A binder for the ribosome hibernation-promoting factor (HPF/YfiA family) of Pseudomonas faces a chemically mixed surface. At the site considered here, β-strands display hydrophobic side chains among glutamates and arginines, with a polar helix alongside. The problem is to cover the nonpolar groups without stripping water from charges that then find no partner. Every structure and every statement about binding below comes from computation rather than experiment.

Target sequence: MQIEVTGRKIELTDSIREKASIAFNKLNDHYSGMKASLIFEKEKFRFRALTEYTCDKGGVYIAEAYHEDLYHAIDLACDKLRNQLSSKRTTH

Starting nanobody (VHH) sequence: EVQLVESGGGLVQAGGSLRLFCAASGFTDTDALTAWLRQAPGKRREWVALILSGGSTRYADSVKDRFTISRDNAKNTVSLQMNSLKPEDTAIYFCARLDENDLMLWGQGTQVTVSS

The two are predicted to dock like this:
């Protein structure tokens, strides 16, 4: 699975890259994916994590989340992806 | 009841323009993330444009500078202005939006056909 991580106006650290990799690989264990991406940025008083997940079976899933802590924002966004991946309403 | 309805699709010649509309009803958050995706015959569904909560936009490289996504919160609509259309843009275009439970809801799609 191809994983892309981008920081907008924030330095991408090894810790952030590892956090994203762990989260996306955990999704991949249950929902086989071709590509996953995280774009993160700071907005005034909180961080935004925008995630995209493309399944091998053709589904594309997108989620965003906000939190005062970037690592929590990443977790929340990936939780939203997992909920979409497991839901009948998000499958085609 | 929550619904998304796409409109504005049709047949257009290459180089032409179309404007798609996504009307939402039953949503409590008019600023929620909304996306346009498309699926061409025999291809996987791909995202095209995003408008994030707060109004920031993102575009796929294949449509950047040709397509513009915009939101009208008063009408609870999101639109996609498509300029300089190419035959490769032929697809069913879908509107998708996060609901209050952060699940992605889909419209039924609108056909866009670009003739050469």
């Amino acid at each position: 699975m191809q994983i892309e991580v981008t920081g907008r106006k924030i330095e991408l650290t090894d810790s952030i890259r590892e956090k994203a990799s762990i989260a996306f690989n955990k999704l991949n264990d249950h929902y086989s994916g071709m590509k996953a991406s995280l774009i993160f940025e700071k907005e005034k008083f909180r961080f935004r994590a925008l995630t995209e997940y493309t399944c091998d079976k053709g589904g594309v899933y997108i989620a965003e989340a906000y939190h005062e802590d970037l690592y929590h924002a990443i977790d929340l966004a990936c939780d939203k992806l997992r909920n979409q991946l497991s839901s009948k309403r998000t499958t085609h | 009841e929550v619904q998304l309805v796409e409109s504005g699709g049709g047949l257009v010649q290459a180089g032409g323009s179309l404007r798609l509309f996504c009307a939402a009803s039953g949503f409590t958050d008019t600023d929620a993330l909304t996306a346009w995706l498309r699926q061409a015959p025999g291809k996987r569904r791909e995202w095209v444009a995003l408008i994030l909560s707060g109004g920031s936009t993102r575009y796929a490289d294949s449509v950047k500078d040709r397509f513009t996504i915009s939101r009208d919160n008063a009408k609870n609509t999101v639109s996609l202005q498509m300029n300089s259309l190419k035959p490769e843009d032929t697809a069913i275009y879908f509107c998708a939006r996060l609901d209050e439970n952060d699940l992605m809801l889909w419209g039924q799609g609108t056909q866009v056909t670009v003739s050469s």

Residues are numbered sequentially along each chain, not by an antibody scheme. All mutations are in the binder, and each step applies them to the best design so far.

Step 1 is R58Y+D102G+L103N. In CDR2, R58 forms a salt bridge with target E41 but lies near target R8 and R48. In CDR3, D102 pairs with target K80 and L103 rests on target N83. The combination is predicted to weaken binding and is dropped. The variant has no reliable placement on the target, so its contacts are unknown; losing the ion pairs is one possible cause.

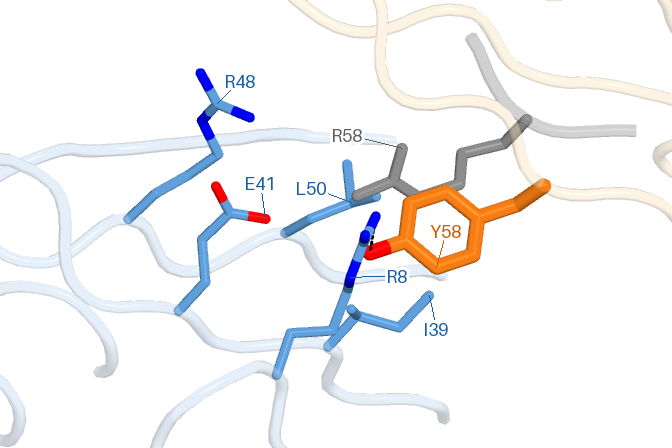
R58Y is shown with the old side chain in gray, the new one in orange, and target R8, E41 and R48 among the residues in blue. Each close-up shows one of several predicted models, with close polar atoms joined by dashes; a bond that most other predictions lack is treated as absent in the text.

Step 2 is L50I+L52I+D102E. In CDR2, L50 contacts target I62 and L52 contacts target R48 and L50, while CDR3 D102 pairs with target K80. The variant probably binds less strongly, according to the prediction, and is discarded. Its orientation is uncertain. Each mutation preserves chemical class, which suggests that shape or reach matters at one or more of these positions.

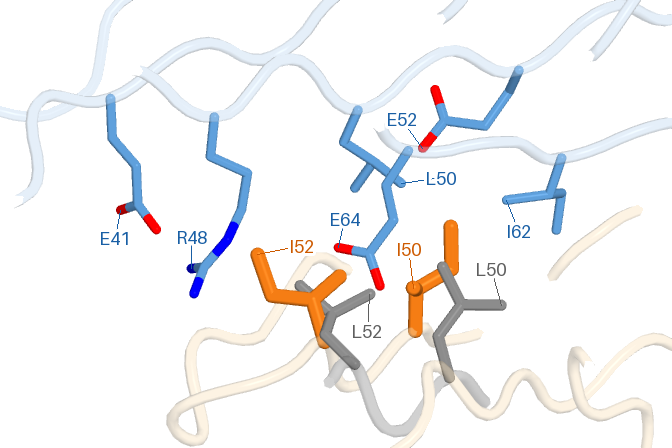
L50I and L52I are shown with target R48, L50 and I62.

Step 3 is S53R+L103G+M104Q. Binder S53 hydrogen-bonds to target R48, E64 and Y66, while L103 and M104 touch target N83 and I62, respectively. Built from the starting design, the variant is predicted to be the weaker binder and is set aside. No dependable complex emerges. Arginine may be too large for the polar niche that serine occupies.

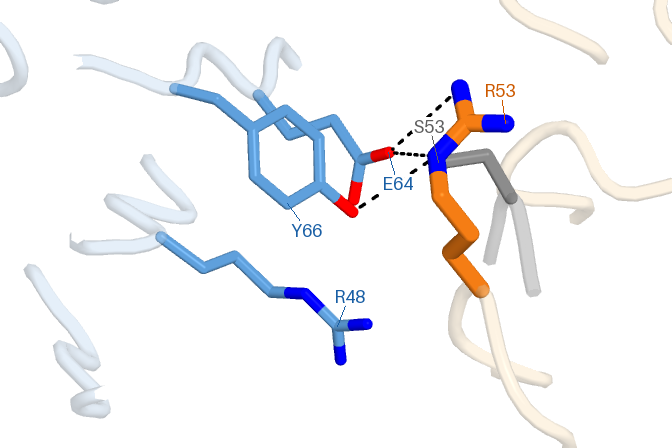
S53R is shown with target R48, E64 and Y66.

Step 4 is R58L alone, replacing the arginine that pairs with target E41 close to target R8 and R48. R58L is predicted to strengthen binding and is carried forward. L58 lies against target R8. Elsewhere, binder M104 gains target Y61, while W47 and L105 lose target I62 and R89, respectively. Relief of charge repulsion, together with nonpolar packing, plausibly outweighs the lost salt bridge.

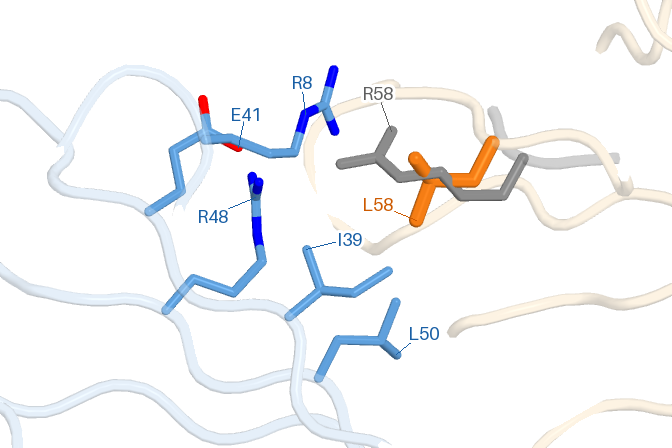
R58L is shown with target R8, I39, E41 and R48.

Step 5 is L52D+L103N. L52 covers target R48 and L50, and L103 now sits against target Q84 and R89. The variant is expected to bind far less strongly and is not kept. It cannot be placed with confidence. Aspartate could in principle pair with target R48, but would probably be a poor neighbor for the target's leucine.

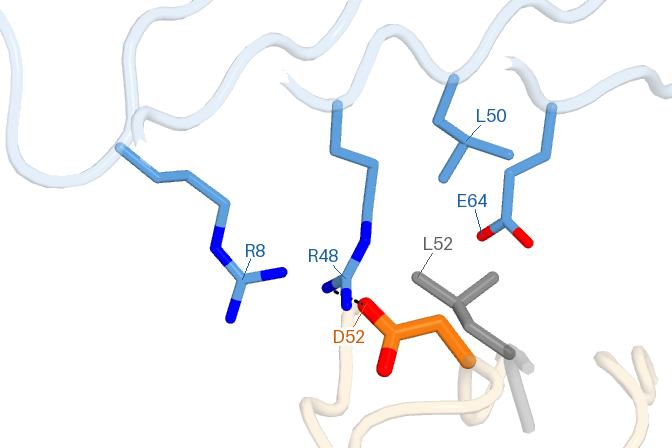
L52D is shown with target R48, L50 and E64.

Step 6, L52F+L103R, replaces the same leucines, one on target R48 and L50 and the other on target Q84 and R89. Built from the best design so far, the variant is by far the weaker binder in the prediction and is dropped. No trustworthy contacts are available to explain the loss or assign it to either mutation.

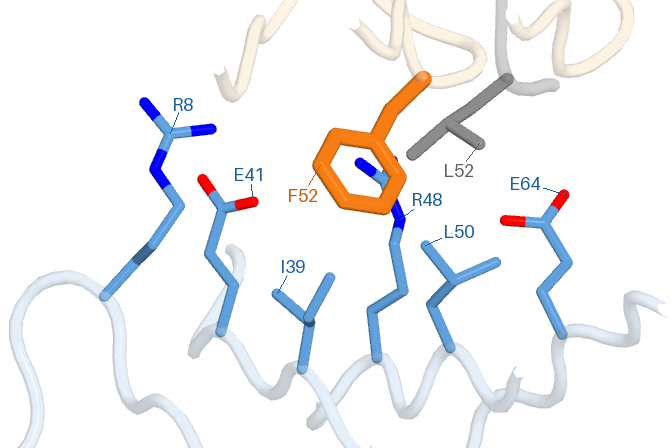
L52F is shown with target R8, R48 and L50.

Step 7 is L33Y+L50E+L52E. L33, in CDR1, touches target I62 and E64; both CDR2 leucines now touch target L50, and L52 also meets target R48. The mutations are predicted to weaken binding greatly and are discarded. The bound geometry is unresolved, but placing two carboxylates over a hydrophobic patch flanked by glutamates is likely to be costly.

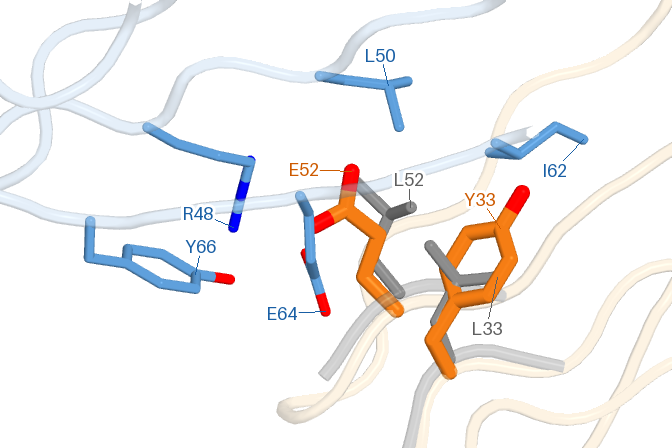
L33Y and L52E, overlaid on the earlier design's pose, are shown with target L50, I62 and E64.

Step 8 is L50P+L52F+N101L. Binder L50 and L52 share target L50, with L52 also on target R48, whereas N101 in CDR3 has no steady partner. The variant probably binds less strongly, as modelled, and is set aside. It settles into no clear position. Proline lacks a backbone NH and may disturb the strand leading into the CDR2 turn.

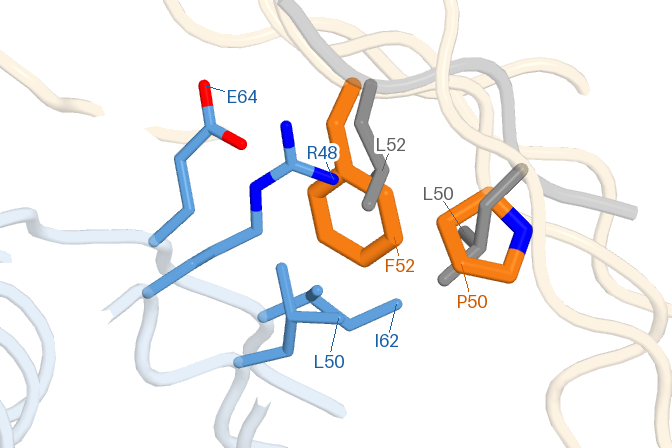
L50P and L52F are shown with target R48, L50 and I62.

Step 9 is L33P+L58M+D102G. L33 contacts target I62 and E64, and L58 contacts target R8. D102 pairs with target K80 and hydrogen-bonds through its backbone to target Q84. Derived from the R58L design, the variant is computed to be a much weaker binder and is rejected. Its contacts cannot be assigned. Both proline and glycine could alter loop shape, and glycine also forfeits the salt bridge.

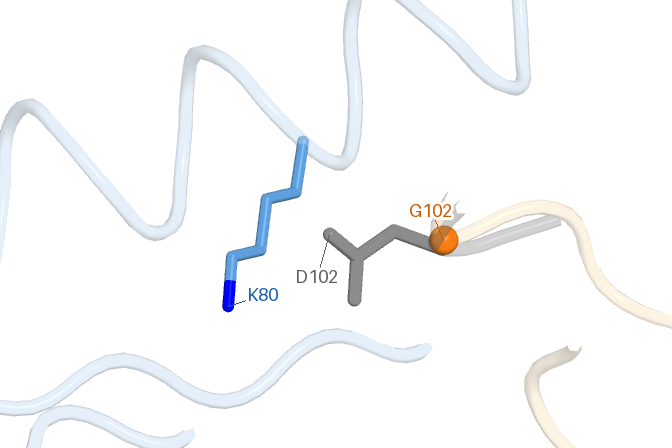
D102G, overlaid on the earlier design's pose, is shown with target K80.

Step 10 is L58G+D102N+L103E. L58 rests on target R8, D102 engages target K80 and Q84, and L103 meets target Q84 and R89. These mutations sharply weaken predicted binding and are dropped. No reliable arrangement is found. The new glutamate apparently cannot make up for the removal of two leucines and the charge next door.

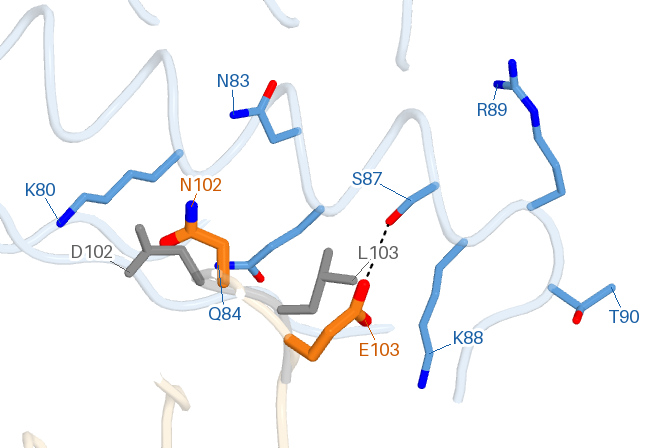
D102N and L103E are shown with target K80, Q84 and R89.

Step 11, L58G+D102W+L103N, alters the same contacts with target R8, K80, Q84 and R89. The variant is expected to bind much less strongly and is discarded. Its placement is again uncertain. Tryptophan cannot replace an ion pair, although L58G, shared with the previous step, could contribute to both losses.

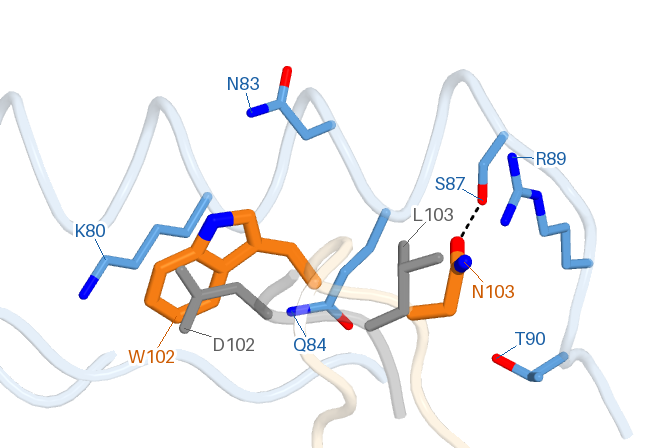
D102W and L103N are shown with target K80, N83 and Q84.

Step 12 is L33M+L98I+L103K. L33 lies on target I62 and E64, L98 in CDR3 grazes target I62 and Q84, and L103 contacts target Q84 and R89. Made from the best design so far, the variant is predicted to be far the weaker binder and is not retained. Without a credible complex, the cause remains open.

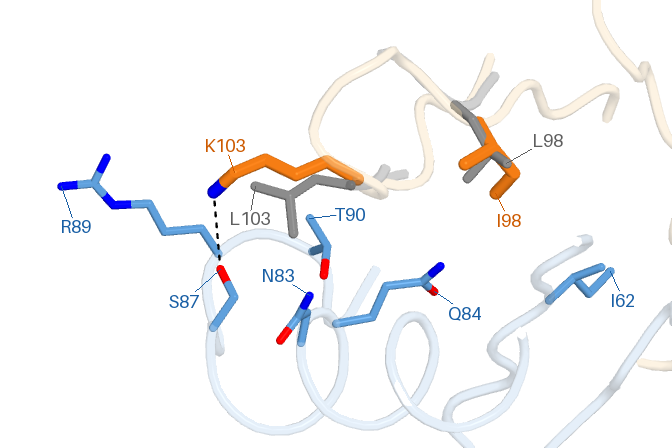
L98I and L103K are shown with target I62, Q84 and R89.

Step 13 is L50Y+M104L. Binder L50 touches target L50, and M104 touches target Y61. The pair is predicted to strengthen binding, and both mutations join R58L. Y50 spans target L50 and I62 and hydrogen-bonds to target E52, which loses its bond to binder W47. L104 covers target Y61 and I62. Binder L37, L58 and W106 gain contacts with target I62, I39 and V60, respectively. Fuller coverage of the hydrophobic strands is the likely benefit, though neither mutation is tested alone.

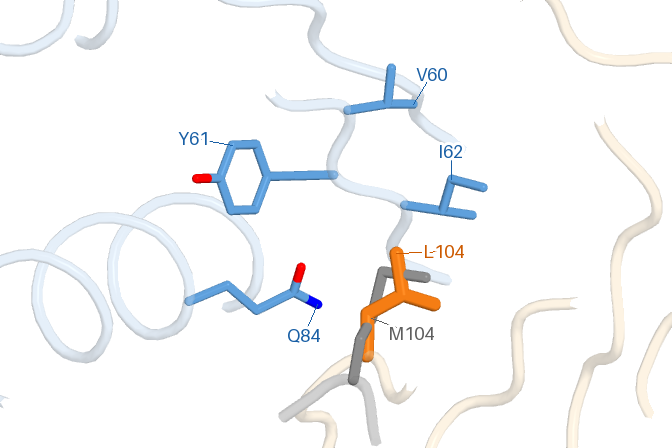
M104L is shown with target V60, Y61 and I62.

Step 14 is L52F+E100Y+L103R. L52 sits on target R48 and L50, E100 in CDR3 has no stable contact, and L103 touches target Q84. The variant is predicted to bind far more strongly, and all three mutations are kept. F52 retains the leucine's partners, Y100 finds no steady partner, and R103 lies near the like-charged target R89. Binder W47 gains target I39, but Y50 loses its hydrogen bond to target E52, and S53 loses bonds to target R48 and E64.

These contacts do not explain so large a gain. L52F+L103R fares very poorly in step 6, so the difference presumably lies in E100Y, in the L50Y+M104L background, or in both.

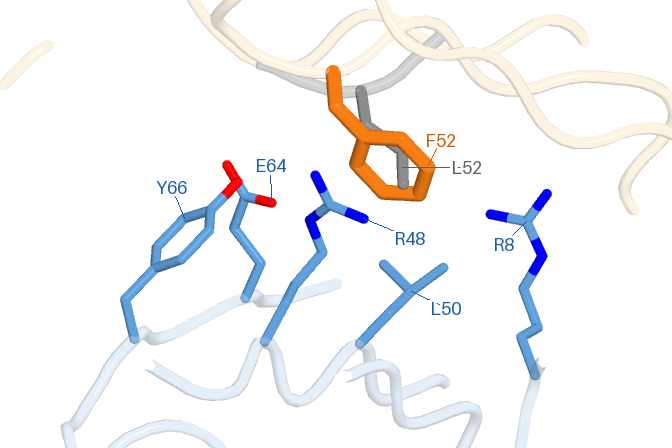
L52F is shown with target R48, L50 and Y66.

Step 15 is Y50R+S56T+L104M. Y50 covers target L50 and I62, S56 in CDR2 hydrogen-bonds to target R48, and L104 covers target Y61 and I62. Built from the step 14 design, the variant is modelled as a much weaker binder and is dropped. It has no well-defined bound position. A charge over the hydrophobic patch is a plausible cause, but the other mutations may contribute.

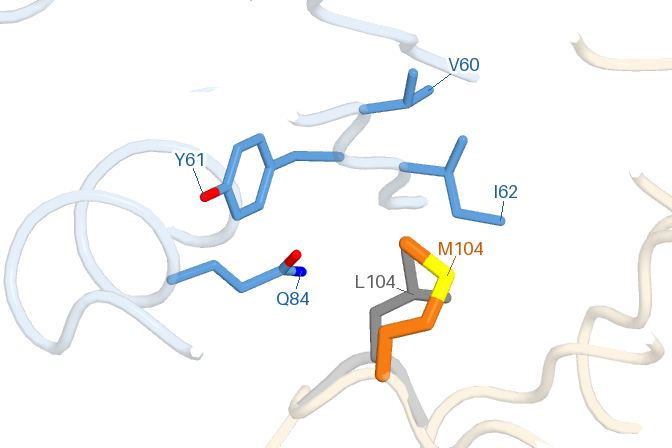
L104M is shown with target V60, Y61 and I62.

Step 16 is A32G+G54S+L98T. Neither A32 in CDR1 nor G54 in CDR2 has a steady contact, and L98 only brushes target I62, E64 and Q84. The combination strengthens predicted binding and is carried forward. S54 hydrogen-bonds to target E43 and rests against target Y66, while G32 and T98 lightly touch target E64 and I62, respectively. Binder S53 gains backbone and side-chain bonds to target E64, and S56 bonds to target E43; binder R45 loses contact with target H92. A richer hydrogen-bond network around CDR2 may underlie the gain, although no single mutation can be credited.

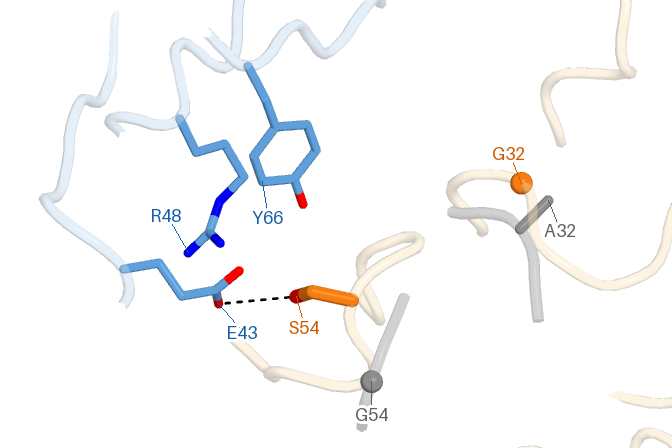
A32G and G54S are shown with target E43, R48 and Y66.

Step 17 is S53R+L58N+R103F. S53 hydrogen-bonds to target E64, L58 lies on target R8 and I39, and R103 is near target R89. The variant is expected to bind far less strongly and is discarded. Its geometry is undetermined. As in step 3, arginine may crowd the serine's niche, and asparagine would offer target I39 less nonpolar surface.

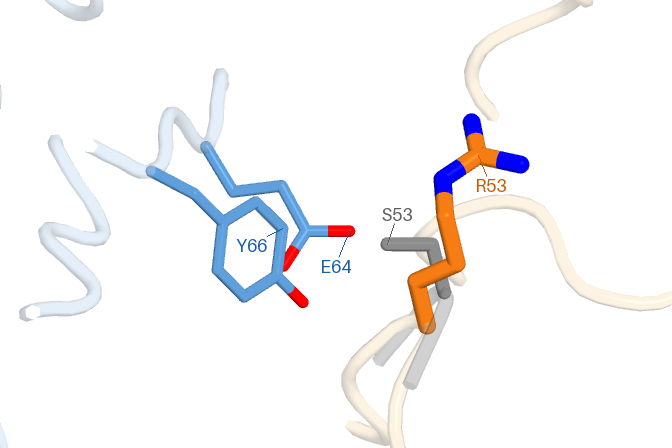
S53R is shown with target E64 and Y66.

Step 18 is Y50R alone, replacing the tyrosine on target L50 and I62. Built from the best design so far, the variant is predicted to be much the weaker binder and is rejected. No convincing complex results, but here the loss belongs to one mutation. Even with target E52 nearby, arginine seems unable to substitute for an uncharged side chain over this patch, which supports the reading of step 15.

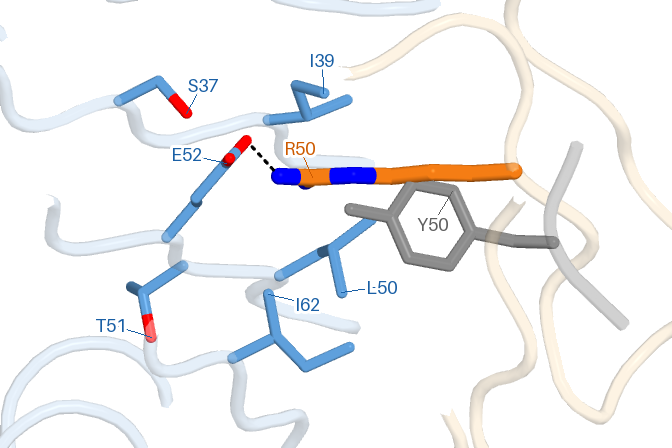
Y50R is shown with target L50, E52 and I62.

The best design overall is that of step 16, A32G+L50Y+L52F+G54S+R58L+L98T+E100Y+L103R+M104L. It is predicted to bind far more strongly than the starting design, and its interface is modelled with confidence.

Final sequence: EVQLVESGGGLVQAGGSLRLFCAASGFTDTDGLTAWLRQAPGKRREWVAYIFSSGSTLYADSVKDRFTISRDNAKNTVSLQMNSLKPEDTAIYFCARTDYNDRLLWGQGTQVTVSS

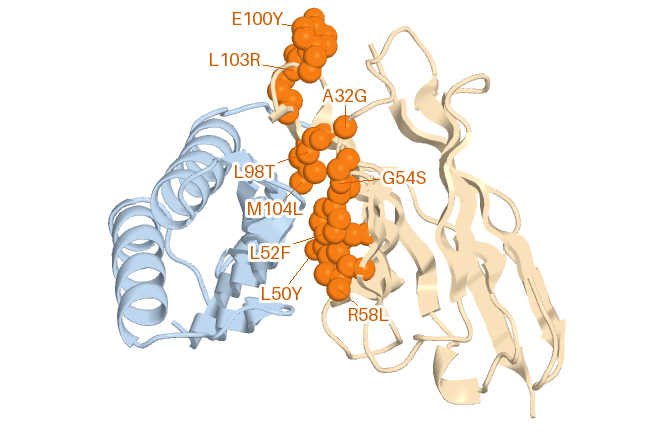
The final complex is shown with the target in pale blue, the binder in pale orange, and side chains that differ from the start as orange spheres.

The predictions favor a binder that covers target I39, L50, V60, Y61 and I62 with aromatic and aliphatic side chains. Binder Y50, F52, L58 and L104 do this together with framework L37, W47 and W106. Single mutations give the firmest evidence, favoring tyrosine over arginine at binder position 50 and leucine over arginine at 58. Around this core, the preferred design places small hydroxyl side chains at 53, 54 and 56 against target E43 and E64, and keeps L33 on target E64 and D102 paired with target K80. Support for these polar-edge contacts comes from modelled structures and combined mutations, and the roles of binder Y100 and R103 remain unexplained.

The predictions disfavor charge at binder positions 50 and 52, arginine at 53 or 58, and replacement of D102, although only the arginines at 50 and 58 are isolated. They also favor judging mutations in context, since a pair that fares badly in one setting can be part of a large predicted gain in another.